# Redesigning a helical minibinder against an OmpR/PhoB-type domain

The starting design is an 83-residue minibinder that rests its second and third helices against an OmpR/PhoB-type domain-containing protein from Sphingobium sp.

Target sequence: MPLKVQRGRLMVMSEPWRTFWDGREIPLFGRMESRYLSLLLRFGEVGLGAFEMLLGEDTSARAVPVHMSRLRKALIGKPVKIENIHGWGYRLKMEDNP

Starting binder: NKASPEADNPDSPAFKKFVREMQKLAEELIANALDEKERHRITDEAFRLIYRVLKLGMTVLAQELLDILAEAKERVREIQRRS

Modelled complex:
């Protein structure tokens, strides 16, 4: 079932996985970054286990920080941040969202 | 150990049992909205349930569980904003 998740100016859709800021597509390395962002948009804070479940194409848990680094790079200059939750996972923070 | 297609239907007893379990986790999550350790523990339990359901091949159920969890998380964010 196709997914569309939006919070403020940020939107992710599946089939295919694409990410948009204010309706303009953000160029990402691949579909994994959009998939990770969809979890953060839907759930706000997400544990490492959920991200690791989506690593079927990469069997190393070390890939999670690589995908996060790529996602953070794509969001540079936008009023959003991906924060580490020490020892547990990651959180999406929308700087202009009450 | 895939579930049959008949089990991945809102009317099946197994489907209803998993939905009820996620609803209880959702209520627990909302009740602990301001307790970071408890939120994370409950979130992990919720995703473990979703993983189990996905391993059974119950895609319709997995979507329902994700929706219940997402709605609960939205309620948590509302509570956090007001605190």
């Amino acid at each position: 079932m196709p997914l569309k998740v939006q919070r403020g100016r940020l939107m992710v859709m599946s089939e295919p996985w694409r990410t948009f800021w204010d309706g303009r597509e953000i160029p990402l390395f691949g579909r994994m970054e959009s998939r990770y962002l969809s979890l953060l948009l839907r759930f706000g804070e997400v544990g490492l286990g959920a991200f690791e479940m989506l690593l079927g194409e990469d069997t190393s848990a070390r890939a999670v920080p690589v995908h996060m680094s790529r996602l953070r790079k794509a969001l540079i200059g936008k009023p959003v941040k991906i924060e580490n939750i020490h020892g547990w996972g990651y959180r999406l923070k929308m700087e202009d969202n009450p | 150990n895939k579930a049959s297609p008949e089990a991945d239907n809102p009317d099946s007893p197994a489907f209803k049992k998993f939905v009820r379990e996620m609803q209880k986790l959702a209520e627990e999550l909302i009740a602990n909205a301001l307790d970071e350790k408890e939120r994370h523990r409950i979130t992990d339990e919720a995703f473990r349930l979703i993983y189990r359901v996905l391993k059974l091949g119950m895609t319709v159920l997995a979507q329902e569980l994700l929706d219940i969890l997402a709605e609960a998380k939205e309620r948590v964010r509302e509570i956090q904003r007001r605190s």

On helix 2, binder R39 and H40 meet target E45, while H40, T43 and D44 gather around target W88. Binder F47 and Y51 lie against the target's helical surface. On helix 3, binder L66, L69, A70 and K73 surround target F43, D67 pairs with target R42, and R77 sits near target R7.

All structures and binding effects here are computed, and only experiments could confirm them. Each variant is built on and compared with the parent, the best design so far. Changes always refer to the binder.

## R39T + F47L

Binder R39 forms a salt bridge with target E45, and F47 rests against target F43 and A50. This variant is expected to be a much weaker binder, and it has no reliable modelled placement. Losing a charge pair and an aromatic ring together may remove too much support from helix 2.

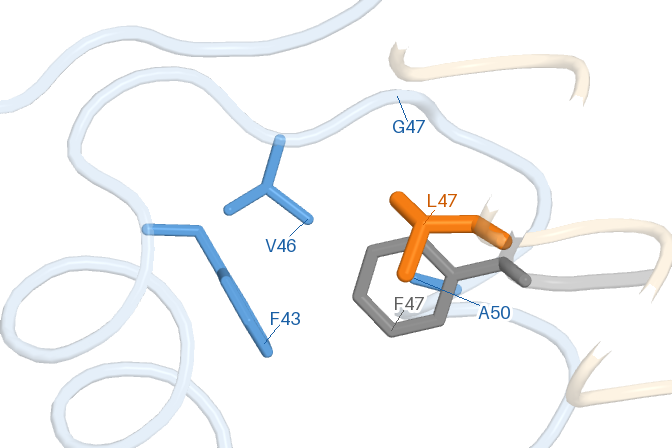
F47L near target F43, V46, G47 and A50, with the old side chain gray, the new one orange and target residues blue. These views use one predicted model apiece and draw its polar contacts as dashes; a bond that most other predictions lack is treated as absent in the text.

## Q63D + L66M

On helix 3, binder Q63 only grazes target M1, while L66 contacts target F43. The pair is expected to give a stronger binder, and it becomes the parent.

D63 hydrogen-bonds to the backbone of target M1, M66 keeps the F43 contact, and binder K73 gains a hydrogen bond to the backbone of target E45. Flexible methionine may let the helix settle better, or the aspartate may anchor it, but their effects cannot be separated.

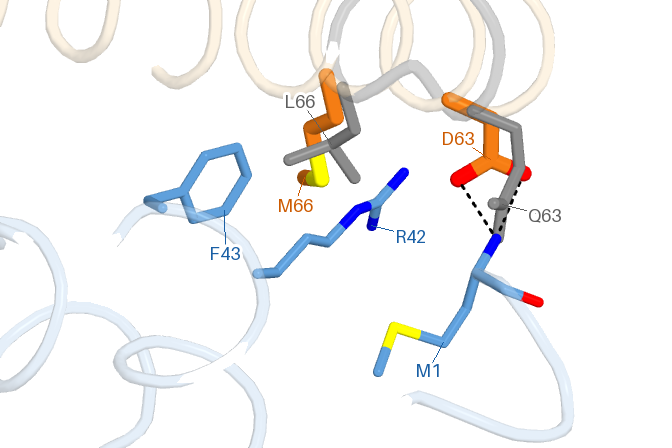
L66M and Q63D with target M1, R42 and F43.

## D63E + A70V

Binder D63 holds the backbone of target M1, and A70 sits against target R42 and F43. With both enlarged, a much weaker binder is expected.

E63 keeps its hydrogen bond and adds a salt bridge to target R42, but binder K73 loses its bond to the target E45 backbone. Valine touches the same residues as alanine, and its branched side chain may crowd them.

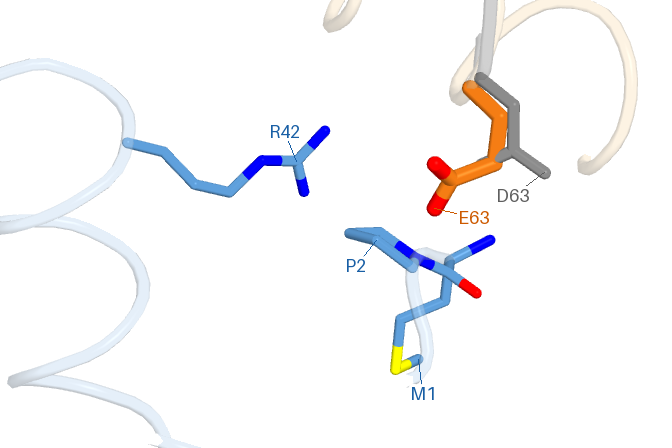
D63E with target M1, P2 and R42.

## L69A + R77D

Binder L69 leans on target F43, and R77 lies close to the like-charged target R7. The variant is expected to bind more weakly than the parent.

A69 still touches target F43 and binder F47 picks up target L39, but D77 hardly reaches target R7, and binder K73 loses its backbone bond. Aspartate may be too short to profit from its charge, while alanine offers less hydrophobic surface.

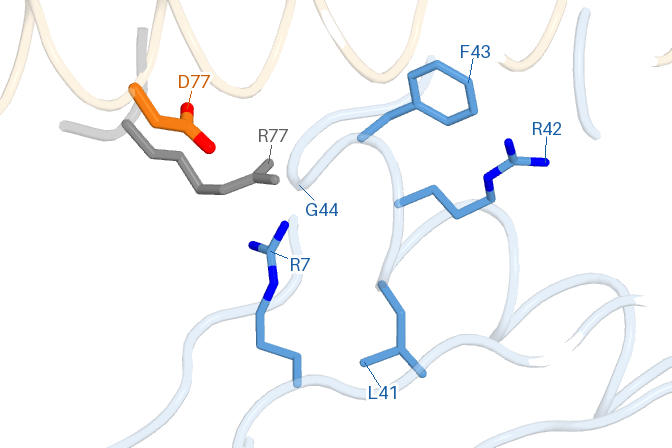
R77D with target R7, R42, F43 and G44.

## A70L

This time binder A70, next to target R42 and F43, changes alone. The expected result is a much weaker binder.

Leucine touches the same neighbours, yet three binder residues lose polar links: D63 to target M1, D67 to target R42, and K73 to target E45. The likely explanation is that extra bulk here wedges helix 3 out of position.

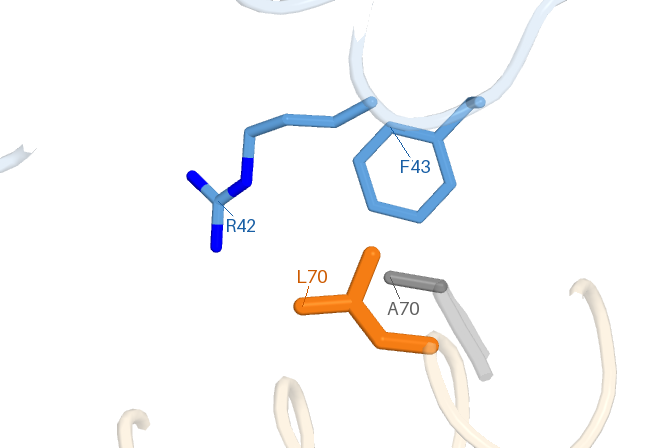
A70L against target R42 and F43.

## T43Y + F47M

Binder T43 contacts target W88, and F47, a helical turn along, contacts target F43 and A50. This combination is expected to be a far weaker binder, with no dependable docking arrangement. Tyrosine may be too large beside the tryptophan, and methionine lacks phenylalanine's flat face.

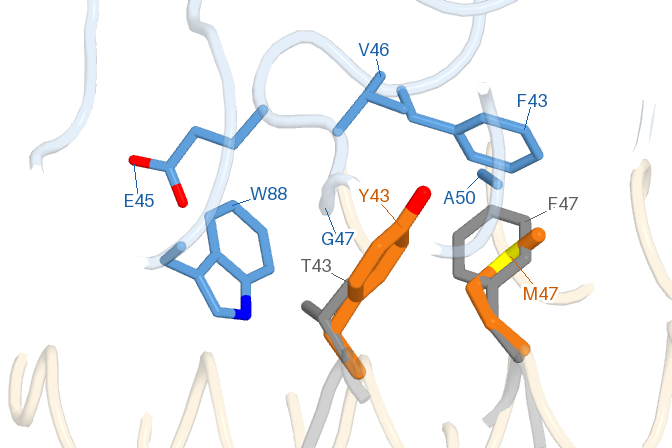
T43Y and F47M with target F43, E45, A50 and W88.

## R77E

Binder R77 still places a positive charge beside target R7. Reversing it with glutamate is expected to make a stronger binder, so this change is carried forward.

E77 forms a salt bridge with target R7, and binder K73 gains one with target E45. Repulsion has apparently become attraction. Glutamate is one methylene longer than aspartate, which may explain why it reaches where D77 did not.

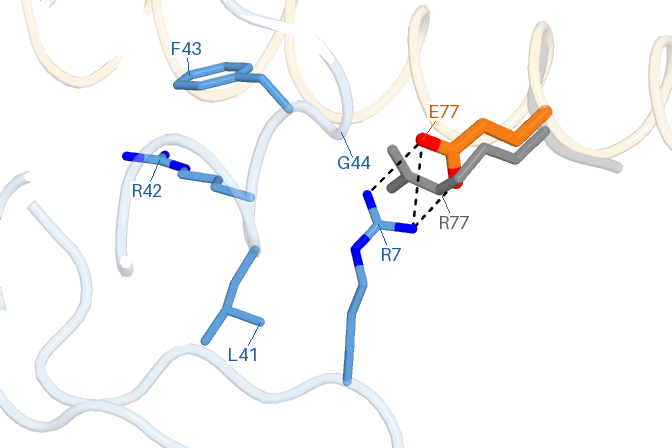
R77E with target R7, R42, F43 and G44.

## L69H + A70M

Binder L69 and A70 both lie against target F43. The variant is expected to be a much weaker binder, and its position on the target is uncertain. Methionine probably repeats the crowding at position 70, although a more polar histidine beside the target's ring could also contribute.

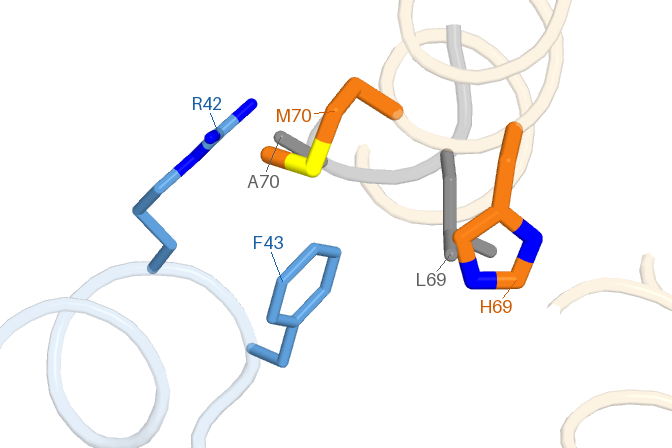
A70M and L69H beside target R42 and F43.

## F47I

Binder F47, which touches target F43 and A50, becomes a branched aliphatic residue. A weaker binder is expected.

I47 keeps both contacts, and a few new ones appear elsewhere, including binder Y51 with target L54. However, binder H40 loses its hydrogen bond to target E45, and D63 loses its bond to target M1. Isoleucine may fill the space differently enough to shift the binder.

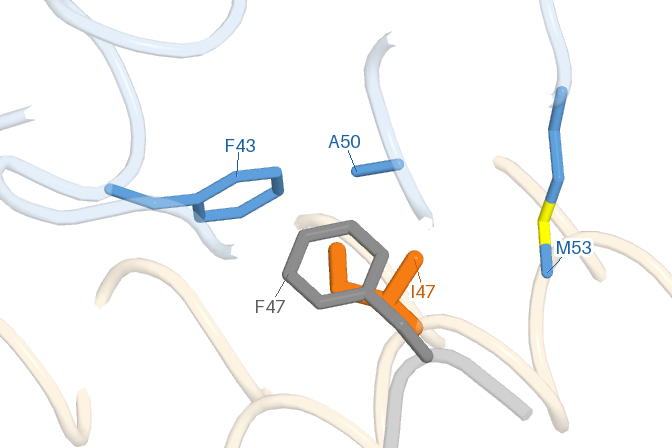
F47I with target F43, A50 and M53.

## R39Y + K73R

Binder R39 and K73 each form a salt bridge with target E45, and K73 also touches target F43. Together the changes are expected to yield a weaker binder.

Y39 contacts and hydrogen-bonds to target E45, while R73 bonds to the backbone of target F43. Neither salt bridge survives, and hydrogen bonds probably compensate poorly for that loss.

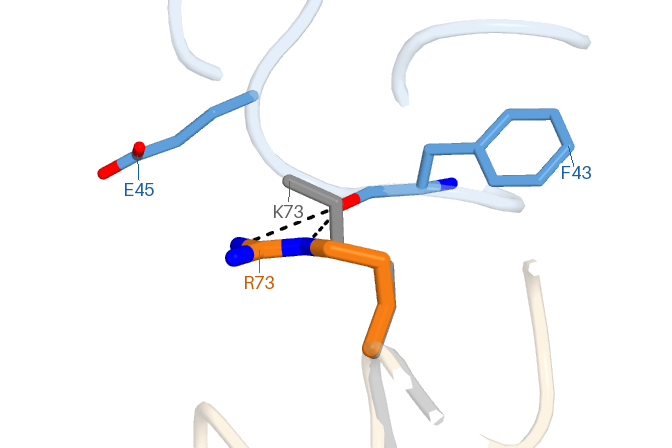
K73R with target F43 and E45.

## F47Y + K73R

Binder F47 rests on target F43 and A50, while K73 touches target F43 and pairs with target E45. This variant is expected to be a stronger binder and takes over as the parent.

Y47 hydrogen-bonds to the backbone of target G47 and lies across target G47, G49, A50 and L54. R73 keeps the lysine's contacts and adds a bond to the target F43 backbone. Binder R48 now meets target M53, and I50 and M66 meet target L54, though H40 leaves target I85.

Glycines leave backbone accessible, which plausibly suits a ring tipped with a hydroxyl. Neither change is tested alone, so they share the credit.

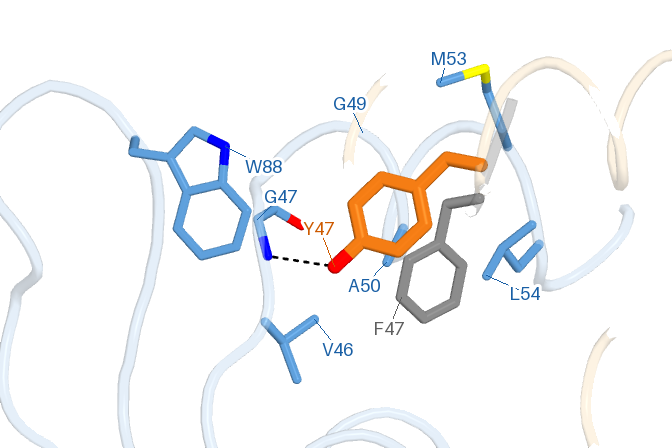
F47Y with target G47, G49, A50 and L54.

## E36K + L54R

Binder E36 only brushes target I85, and binder L54 touches the target's own L54. The prediction is for a much weaker binder.

K36 remains marginal, while R54 keeps the contact and adds a hydrogen bond to the target L54 backbone. These contacts do not explain the decline, though added positive charge may be unwelcome.

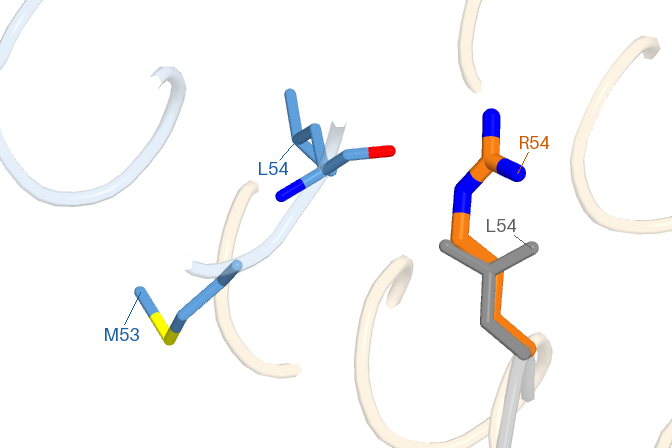
L54R beside target M53 and L54.

## D44M + Y47F

Binder D44 touches and hydrogen-bonds to target W88, and Y47 bonds to the target G47 backbone. This variant is expected to be a far weaker binder, with no trustworthy placement. Both changes remove a hydrogen-bonding group. Earlier designs dock with F47, which casts suspicion on D44M without isolating it.

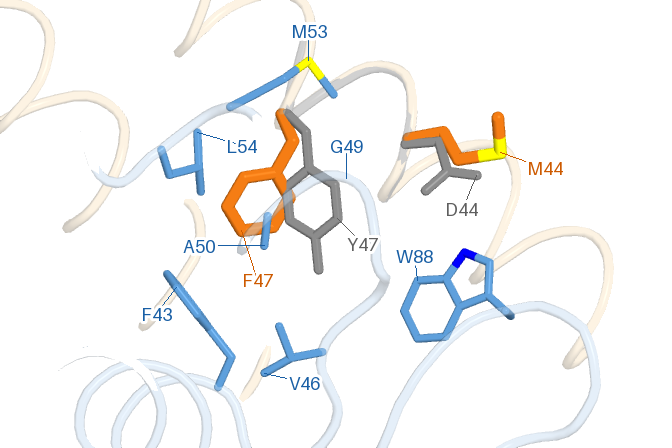
Y47F and D44M laid onto the earlier design's pose, near target G49, A50 and W88.

## L69M + E77Q

Binder L69 contacts target F43, and E77 pairs with target R7. A much weaker binder is expected from these mild-looking changes.

M69 keeps its contact, but neutral Q77 only skims target R7 and G44. Binder Y47 also leaves target G47 and G49, bonding to the target E45 backbone instead. The lost salt bridge and the shifted tyrosine may both matter.

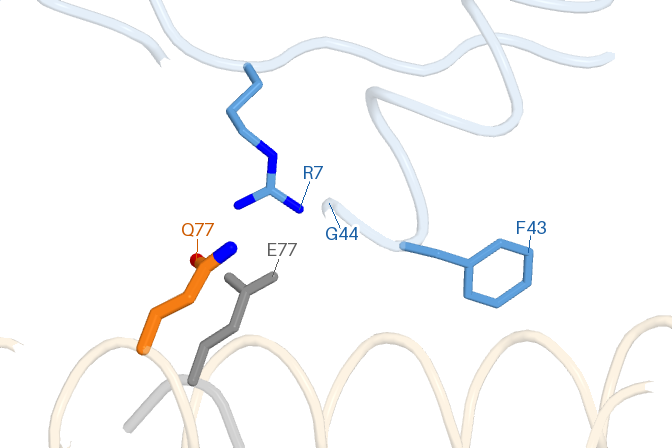
E77Q with target R7, F43 and G44.

## L54F

Binder L54, in contact with target L54, becomes aromatic. The variant is expected to be about as strong a binder as the parent, which is retained. F54 makes no consistent target contact, suggesting that the leucine's contact contributes little.

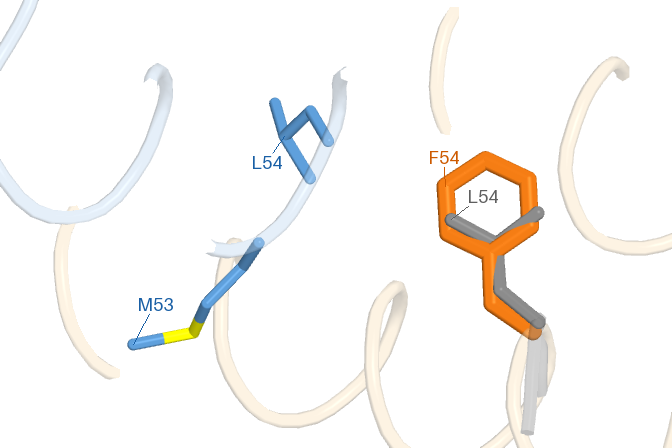
L54F near target M53 and L54.

## Y51D + D67L

Binder Y51 lies against target M53, and D67 forms a salt bridge with target R42. The pair is expected to make a much weaker binder, and no convincing complex emerges. Each looks mismatched, putting a charge beside methionine and a hydrocarbon where arginine had a partner.

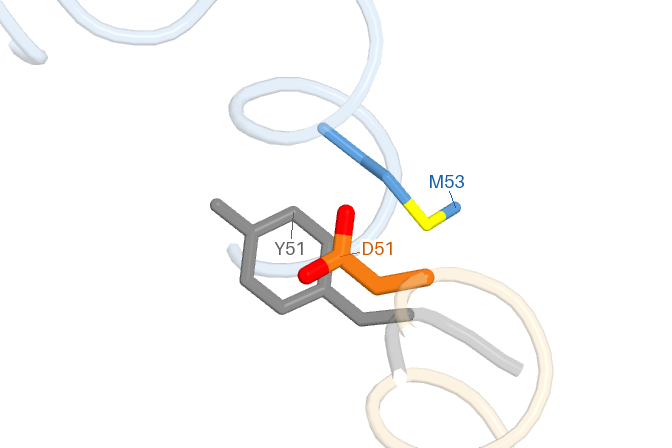
Y51D beside target M53.

## H40K

Binder H40 hydrogen-bonds to target E45 and rests against target W88. With lysine there, the design is expected to be a much weaker binder, and it lacks a reliable docked position. Lysine could in principle pair with glutamate, so charge seems insufficient here. Histidine's compact ring probably matters because it serves both neighbours at once.

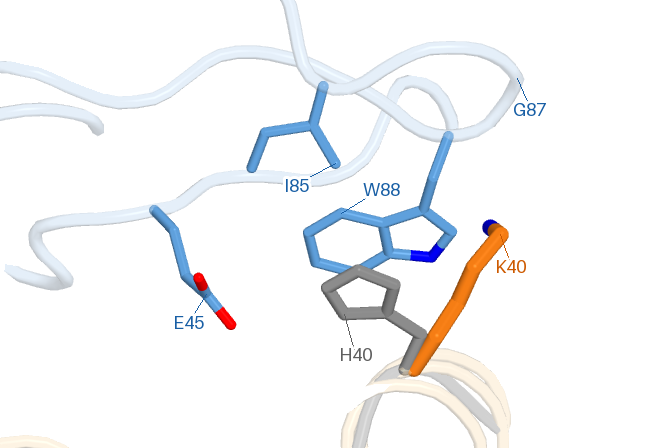
H40K laid onto the earlier design's pose, with target E45, I85 and W88.

## Y47S + E77R

Binder Y47 spans the patch around target G47, and E77 pairs with target R7. A far weaker binder is the expected outcome.

S47 makes only glancing contact with target A50, M53 and L54, and R77 again puts like charges together. Serine has a hydroxyl, but apparently lacks the reach and surface to replace tyrosine.

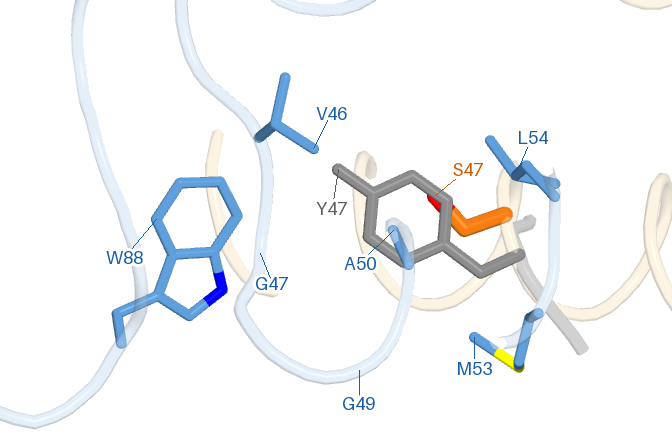
Y47S with target G47, G49, A50, M53 and L54.

## Y47K + I50M

Binder Y47 bonds to the target G47 backbone, and both it and I50 touch target L54. This variant is expected to be a much weaker binder, with no well-defined placement. A flexible, charged lysine probably suits this largely nonpolar patch poorly, though I50M may contribute.

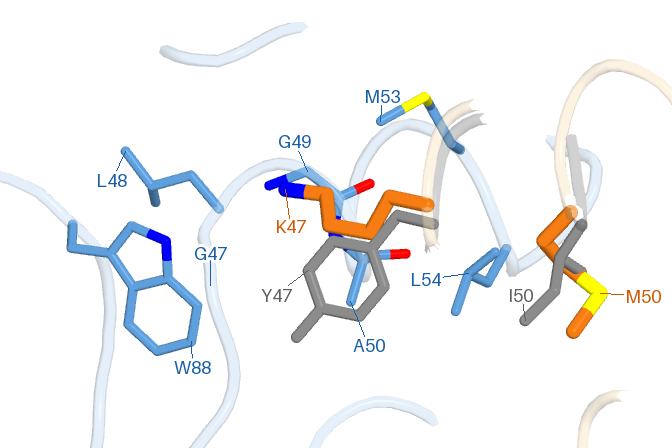
Y47K and I50M laid onto the earlier design's pose, with target G47, G49, A50 and L54.

## The final design

The best design carries F47Y + Q63D + L66M + K73R + R77E. It is expected to be a much stronger binder than the start, and its interface is modelled with confidence.

Final binder: NKASPEADNPDSPAFKKFVREMQKLAEELIANALDEKERHRITDEAYRLIYRVLKLGMTVLADELMDILAEARERVEEIQRRS

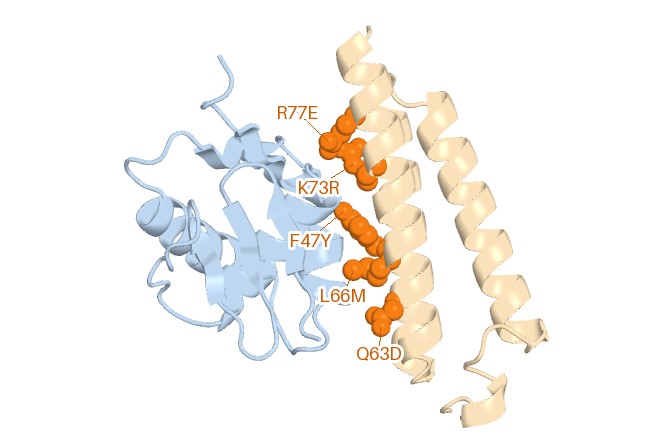
The final complex, with the target pale blue, the binder pale orange and side chains that differ from the start as orange spheres.

## What this target wants from a binder

On helix 2, the predictions favor R39 and H40 facing target E45, with H40, T43 and D44 fitted around target W88. They favor an aromatic residue at binder position 47, especially tyrosine reaching the target G47 backbone, as seen alongside R73. Binder I50 and Y51 supply hydrophobic contact with target L54 and M53, while position 54 tolerates leucine or phenylalanine.

On helix 3, they favor hydrophobic M66 and L69 and a small A70 around target F43. Complementary charges flank that patch: binder D67 for target R42, R73 for target E45, and E77 for target R7.

The clearest things to avoid, on these predictions, are bulk at binder position 70, lysine at 40, isoleucine at 47 and a positive charge at 77. An extra hydrogen bond or salt bridge is no guarantee of improvement, particularly when the variant disturbs contacts elsewhere.